Changing the side chains of a minibinder against a Nudix hydrolase domain-containing protein

The target is a Nudix hydrolase domain-containing protein from Bacillaceae, and the binder is a minibinder of 65 residues.

Target sequence: MNYCGDCGSLLNENYNGNAKKVCTKCNWKWYDPPVPVVIVFVSTQNNEMLYVRQKWFPENKWATVSGFIDKHESAEEAAVREVREETGLETRVIENWGTIISKNRPNDLYIMVHCEVNGGKLQAGDDADEVDVAPIDTQRLIEGSIAEHMLLKFLNN

Starting design, the first template: MPMFDRMSEEYKKEMAQSVAEYIREEGYTVPDSGKTPEQLMEDMKQIAEDNNAEDLLPIFDFLSQ

Structure prediction before any mutation:
């Protein structure tokens, strides 16, 4: 970030404090915060889970719901909202499973949330290509994805 | 692209092919003669960046997990 988020003036590097950069005009401070992302495992009472996919995914490969956490909402609220927006399903939060960092994108802080279906009608949102509720199967998830990692951790507990 | 780089060689090929097919369907030219899956994926990322293609850029964000 090179410009102040408040007044638009140039930011300078800050070597003498907690802020990474400081505005040259108004002393607005930039702390270089991580970007919070929720990733959501949605289960049913029938040992099934919610899958989503985009058109560019290889055939028969899926992911889980994820999205940025908005201002003024918790990770849990974002999880419920993202599932509703992407799939039409209503859910309740079961558990927050903590966080994971992508080593190669250290700015993204993933927060893993477990939700369970409690209503709604499964329907792909305008931006999702397909949604599905099907038996839990790690082989359906894109190889190497955080979704795969999350499910493997769940199953090995 | 860290997630893509961690994939098996067979899966990298499948992923690069699937992304290329999608990008061509969206109307972009994707030359792939003689390219490795890694070279093709980087070229497609460059195409998306050069065109500021909001419909394509999320693909590469996902593959950077």
């Amino acid at each position: 970030m090179n410009y102040c988020g408040d007044c638009g003036s140039l930011l300078n590097e800050n070597y003498n404090g907690n802020a990474k950069k400081v505005c040259t005009k108004c002393n607005w401070k930039w702390y270089d915060p991580p970007v919070p992302v929720v990733i959501v495992f949605v289960s049913t009472q029938n040992n099934e889970m919610l899958y989503v996919r985009q058109k560019w995914f290889p055939e028969n490969k899926w992911a889980t719901v994820s999205g940025f956490i908005d201002k003024h909402e918790s990770a849990e609220e974002a999880a419920v909202r993202e599932v509703r927006e992407e799939t039409g399903l209503e859910t309740r939060v079961i558990e927050n499973w903590g966080t994971i960092i992508s080593k190669n994108r250290p700015n993204d802080l993933y927060i893993m949330v477990h939700c369970e279906v409690n209503g709604g009608k499964l329907q792909a949102g305008d931006d999702a290509d397909e949604v599905d509720v099907a038996p839990i199967d790690t082989q359906r998830l894109i190889e190497g994805s955080i979704a795969e990692h999350m499910l493997l951790k769940f199953l090995n507990n | 692209m860290p997630m893509f780089d961690r994939m098996s060689e067979e899966y990298k090929k499948e992923m690069a092919q699937s992304v290329a097919e999608y990008i061509r369907e969206e109307g972009y030219t994707v030359p792939d003669s003689g390219k490795t899956p890694e070279q093709l994926m980087e070229d497609m990322k460059q195409i998306a960046e050069d065109n500021n293609a909001e419909d394509l850029l999320p693909i590469f964000d996902f593959l950077s997990q």

Nothing here has been measured in a laboratory: the structures are computed, and each effect is called from how a structure prediction model rates the interface.

Q: The first candidate carries the substitution Ile59Leu. Ile59 sits on the binder's third helix, where its greasy side chain rests against the target's Trp56. What does leucine do in its place?

A: The substitution is computed to be strongly unfavorable, so the template keeps Ile59. Leu59 still touches Trp56, but the binder's Val19, on the first helix, loses its own contact with that ring. Leucine is as greasy as isoleucine but branches differently, so shape probably matters here as well as polarity.

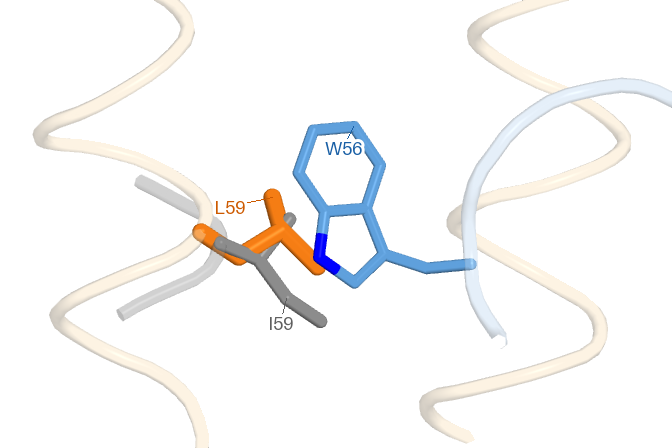
Close-up of Ile59Leu, with the old side chain in gray, the new one in orange and the target's Trp56 in blue. The close-ups each come from a single predicted structure, whose polar contacts are dashed; a bond that most other predictions lack is treated as absent in the text.

Q: The next candidate carries Tyr22Gln. Tyr22, on the binder's first helix, lies against the target's Lys55 and Trp56. Can a polar, non-aromatic side chain replace it?

A: Strongly unfavorable is the computed verdict, and Tyr22 stays. Gln22 still reaches Trp56 but no longer Lys55, and the binder's Ser18 loses its side-chain hydrogen bonds to the backbone of the target's Trp56 and Phe57. A likely reason is that glutamine lacks the aromatic ring that tyrosine offers this surface.

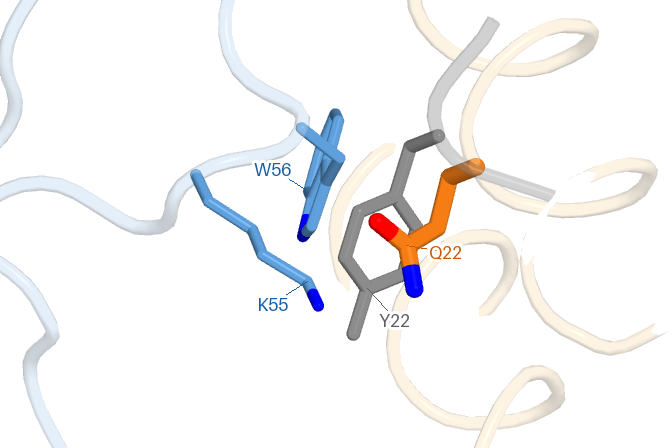
Close-up of Tyr22Gln, with the target's Lys55 and Trp56.

Q: Now consider Asp61Ser, on the binder's third helix. Asp61 has no steady contact with the target in the template. Does losing its negative charge matter?

A: The substitution is computed to be neutral, neither favorable nor unfavorable, and the template is unchanged. Ser61 makes no steady contact either, which fits a position that contributes little in this pose.

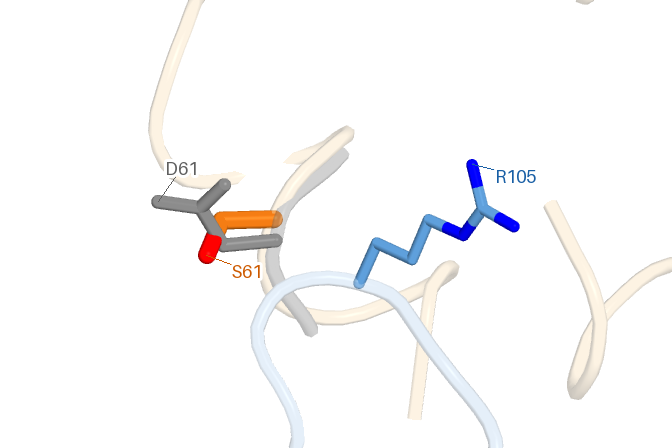
Close-up of Asp61Ser, with the target's Arg105.

Q: Val19Ser replaces a greasy side chain on the binder's first helix with a small polar one. Val19 presses against the target's Trp56. What follows?

A: This candidate is computed to be strongly unfavorable, and Val19 remains. Ser19 has only a faint contact with Trp56. The binder's Leu63 also loses that ring, and Gln65 loses its contacts with the target's Ile146. Asp61 gains a salt bridge with the target's Arg105, yet this does not make up the difference. Serine is probably too small and too polar to cover the tryptophan.

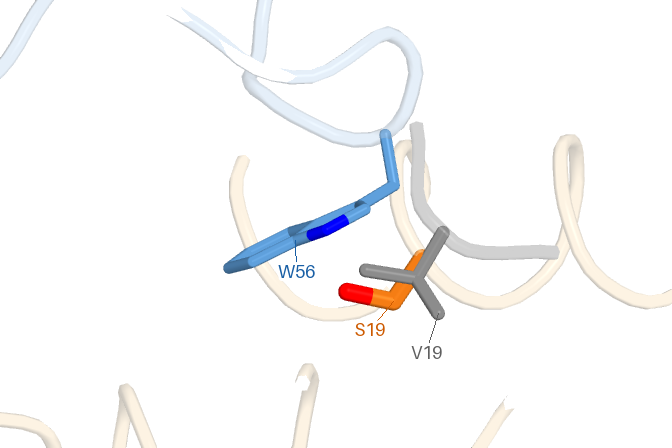
Close-up of Val19Ser, with the target's Trp56.

Q: Pro2Ser lies in the loop at the start of the binder, where Pro2 leans on the target's Asn104. Is the proline worth keeping?

A: Here the substitution is computed to be favorable, and the template now carries Ser2. Ser2 itself hardly meets Asn104, but the backbone of the neighboring Met1 forms a hydrogen bond to that residue, and Gln65 forms one with the target's Tyr110. Some contacts of the binder's Phe62 are lost. Proline is rigid, so removing it may let the chain's end settle better.

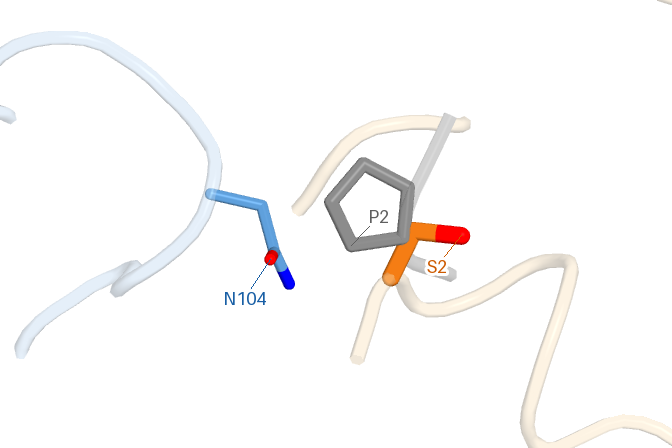
Close-up of Pro2Ser, with the target's Asn104.

Q: With Ser2 in the template, the next candidate carries Met15Ala. Met15, on the binder's first helix, touches the target's Trp56, Pro58 and Ile142. Can this long side chain be cut back to a methyl group?

A: No: the substitution is computed to be strongly unfavorable, and Met15 stays. The model does not settle on a trustworthy placement for this candidate, so its contacts cannot be read. Alanine is probably too short to fill the space between those three residues.

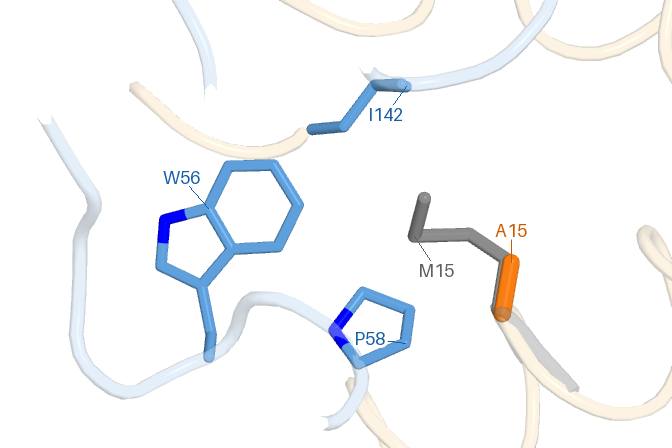
Close-up of Met15Ala, laid onto the earlier design's pose, with the target's Trp56, Pro58 and Ile142.

Q: Ile59Arg returns to the third-helix position that faces the target's Trp56, this time with a long, charged side chain. How does arginine fare?

A: Arginine, too, is computed to be strongly unfavorable, and the template keeps Ile59. Again the model gives no reliable placement, so new contacts cannot be described. A positive charge is likely a poor substitute for a greasy side chain at this spot, where even leucine falls short.

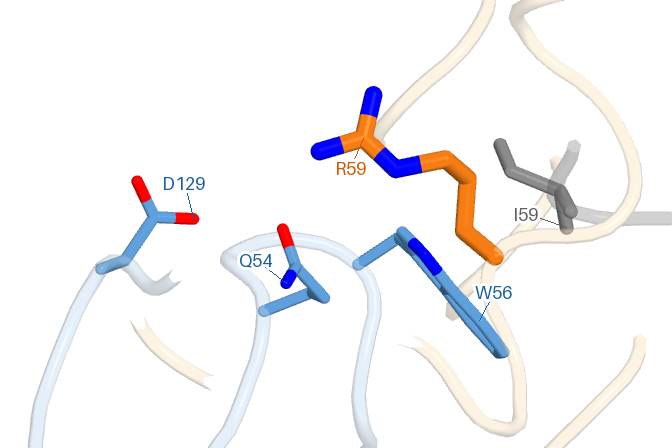
Close-up of Ile59Arg, laid onto the earlier design's pose, with the target's Gln54, Trp56 and Asp129.

Q: Glu14Ala trims a charged side chain on the binder's first helix. Glu14 lies against the target's Pro58. Is that contact important?

A: The computed effect is neutral, and Glu14 is retained. Ala14 only grazes Pro58, and the hydrogen bond from Met1's backbone to Asn104 disappears. The glutamate's charge probably earns little beside an uncharged proline.

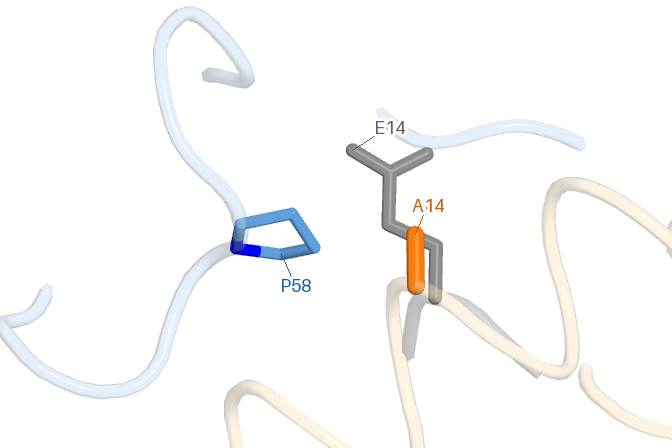
Close-up of Glu14Ala, with the target's Pro58.

Q: Leu63Val shortens a greasy side chain near the end of the binder's third helix. Leu63 touches the target's Trp56. Is valine close enough?

A: Valine is computed to be plainly unfavorable, though not among the most severe losses, and Leu63 stays. Val63 still touches Trp56, while Met3 and Phe62 each gain a contact, with the target's Ile142 and Phe57. The hydrogen bond from Met1's backbone is lost. Valine's smaller size may leave the tryptophan less well covered.

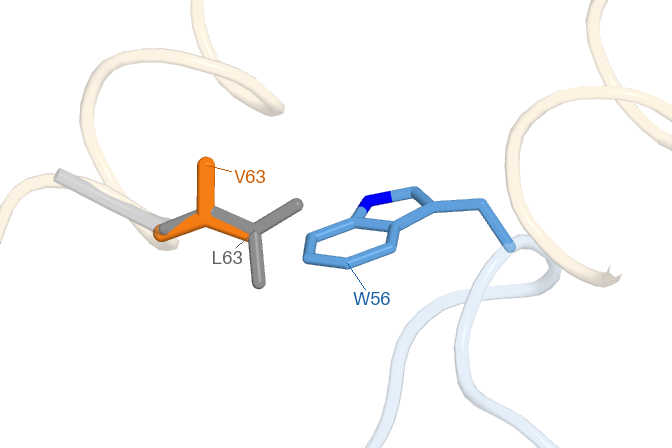
Close-up of Leu63Val, with the target's Trp56.

Q: Position 22 comes up again, with Tyr22Ile. The tyrosine lies against the target's Lys55 and Trp56. Does a greasy side chain without a ring suffice?

A: It is computed to be strongly unfavorable, so Tyr22 holds its place. The model offers no dependable placement from which to read contacts. Since isoleucine is greasy but not aromatic, the result suggests that greasiness alone is not enough here.

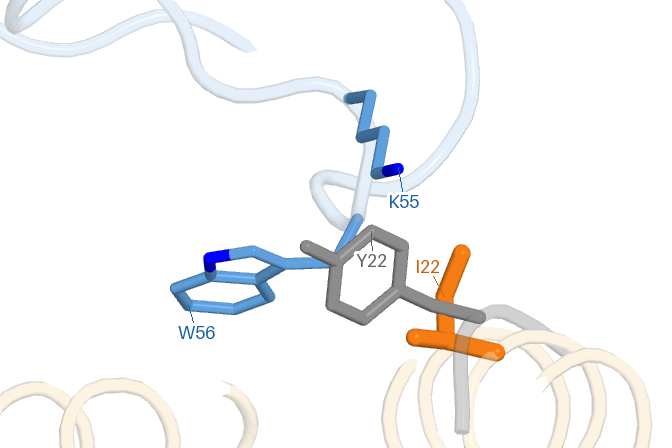
Close-up of Tyr22Ile, with the target's Lys55 and Trp56.

Q: Ser2Tyr puts a large aromatic side chain in the binder's first loop, where Ser2 hardly meets the target's Asn104. Does the added bulk help?

A: The change comes out as computed to be neutral, and Ser2 stays. Tyr2 does lie against Asn104, but the backbone hydrogen bonds from Met1 to Asn104 and from Ser8 to the target's Glu143 are lost. Gains and losses may roughly cancel.

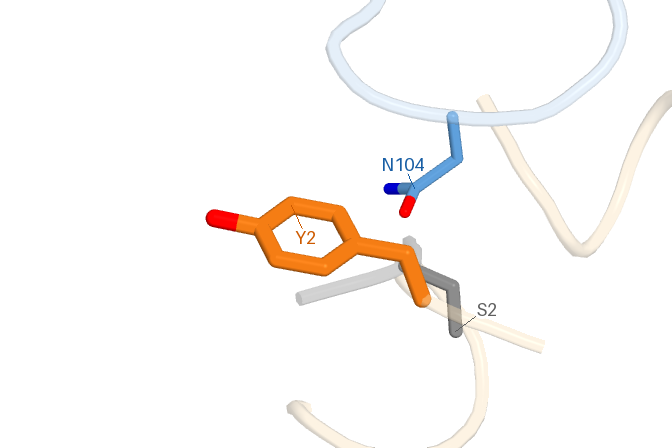
Close-up of Ser2Tyr, with the target's Asn104.

Q: Tyr22Met offers position 22 a long, flexible, greasy side chain. Can it stand in for the tyrosine against the target's Lys55 and Trp56?

A: Once more the substitution is computed to be strongly unfavorable, and the template keeps Tyr22. Yet Met22 touches both Lys55 and Trp56, and Phe62 even gains the target's Phe57. The contacts alone do not explain the loss. What glutamine, isoleucine and methionine all lack is an aromatic ring, which is the likeliest common reason.

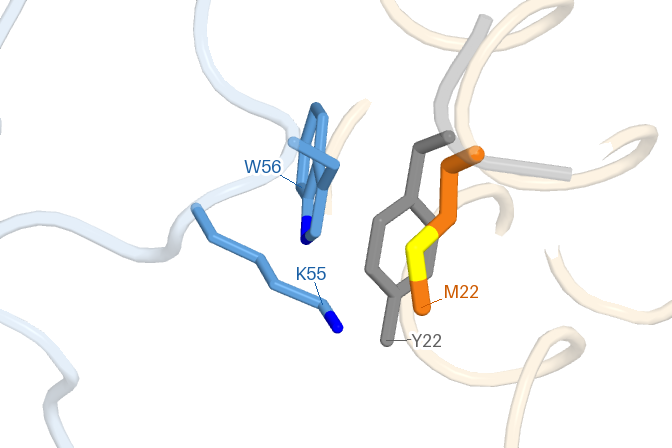
Close-up of Tyr22Met, with the target's Lys55 and Trp56.

Q: Leu57Tyr lies on the binder's third helix, at a residue with no steady contact with the target. Can a larger aromatic side chain find one?

A: It finds none, and the substitution is computed to be neutral; Leu57 stays. With no steady contact before or after, a small effect is unsurprising.

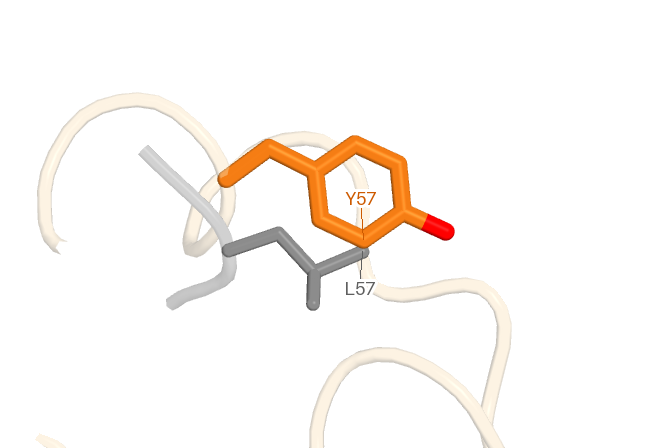
Close-up of Leu57Tyr, where no target residue is close enough to be drawn.

Q: Arg6Tyr removes a charged side chain from the binder's first loop. Arg6 forms a side-chain hydrogen bond to the backbone of the target's Gly144. Is it essential?

A: Apparently not, since the substitution is computed to be neutral, though Arg6 is kept. Tyr6 has no steady contact of its own. Phe62 gains the target's Phe57 and Ala63, while the hydrogen bonds from Met1 to Asn104 and Gln65 to Tyr110 are lost. Contacts elsewhere may offset the missing one.

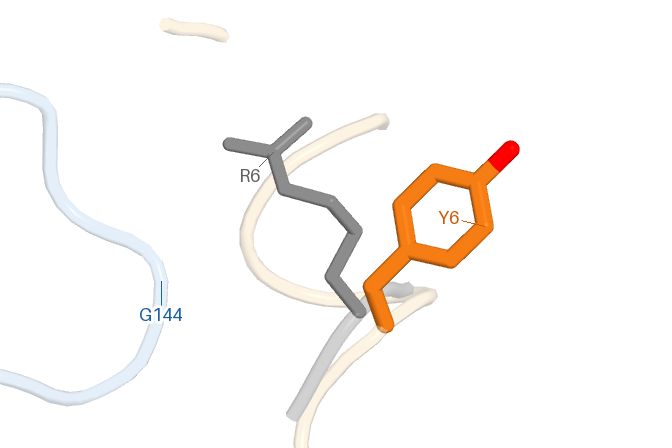
Close-up of Arg6Tyr, with the target's Gly144.

Q: Tyr11Ala cuts a large aromatic side chain down to a methyl group at the binder's first helix. Tyr11 touches the target's Lys61 and Glu143. What does the loss of bulk do?

A: The substitution is computed to be favorable, and the template now carries Ala11 alongside Ser2. Ala11 keeps Glu143 but gives up Lys61. Arg6 gains contact with Gly144, and Phe62 with Phe57 and Ala63, although the hydrogen bonds of Met1 and Gln65 are lost. A smaller side chain may let the surrounding residues sit closer.

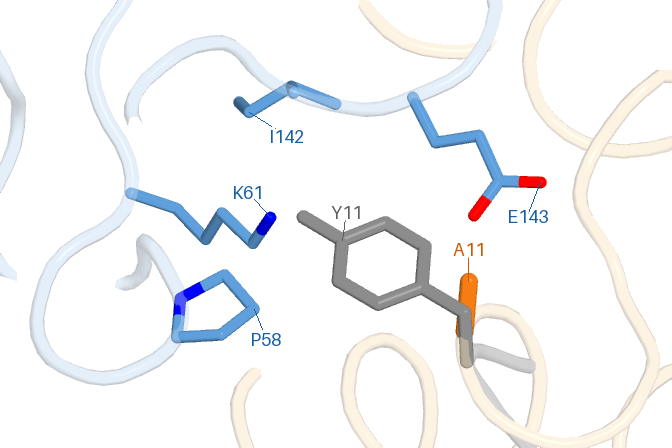
Close-up of Tyr11Ala, with the target's Pro58, Lys61, Ile142 and Glu143.

Q: Ala11Ser adds a hydroxyl group at that same position, where Ala11 lies against the target's Glu143. Does a chance to hydrogen bond improve matters?

A: The hydrogen bond to Glu143 does form, but the substitution is computed to be neutral, and Ala11 stays. Arg6 loses its packing against Gly144, and Phe62 loses Ala63, which may offset the gain. Serine is also small, so the result fits the idea that this position favors little bulk.

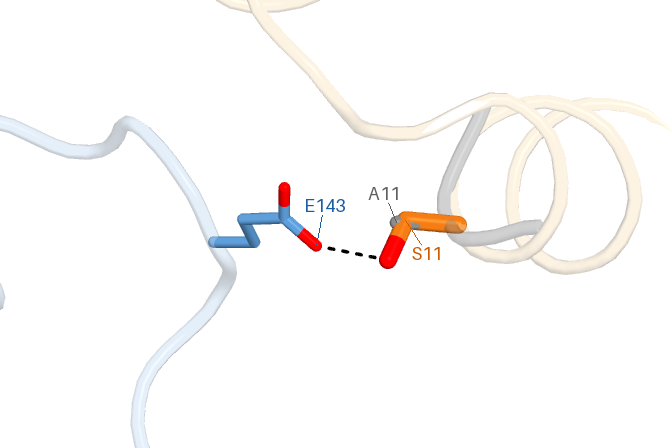
Close-up of Ala11Ser, with the target's Glu143.

The best design overall is therefore the starting design with Pro2Ser/Tyr11Ala, and it is computed to be far more favorable than the start.

Final design: MSMFDRMSEEAKKEMAQSVAEYIREEGYTVPDSGKTPEQLMEDMKQIAEDNNAEDLLPIFDFLSQ

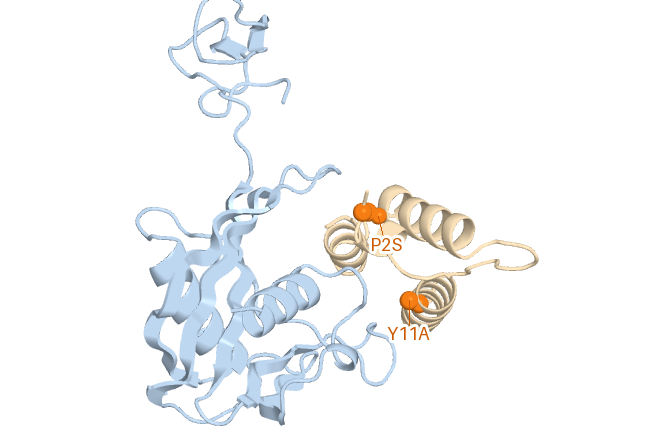
The whole final complex, with the target in pale blue, the binder in pale orange and the side chains that differ from the start as orange spheres.

What this target wants from a binder, as far as the predictions show, is a close greasy and aromatic cover over Trp56. Binder positions 15, 19, 22, 59 and 63 carry it. The predictions favor an aromatic tyrosine at 22, a long methionine at 15, valine rather than serine at 19, isoleucine at 59 and leucine at 63. They warn against polar, charged or shortened replacements there, and against assuming that a similar greasy side chain will do. Phe62 and Ser18 also meet this patch, but neither was varied, so their importance is untested.

Around Glu143 and Gly144, the predictions favor a small residue at position 11, whether alanine or serine, over a bulky tyrosine. At position 2 they favor replacing proline, with serine and tyrosine about equal. Positions 6, 14, 57 and 61 tolerate the single substitutions tried, which makes them reasonable places to vary. A new hydrogen bond or salt bridge at the edge is no assurance of a better prediction, least of all when the cover over Trp56 is disturbed.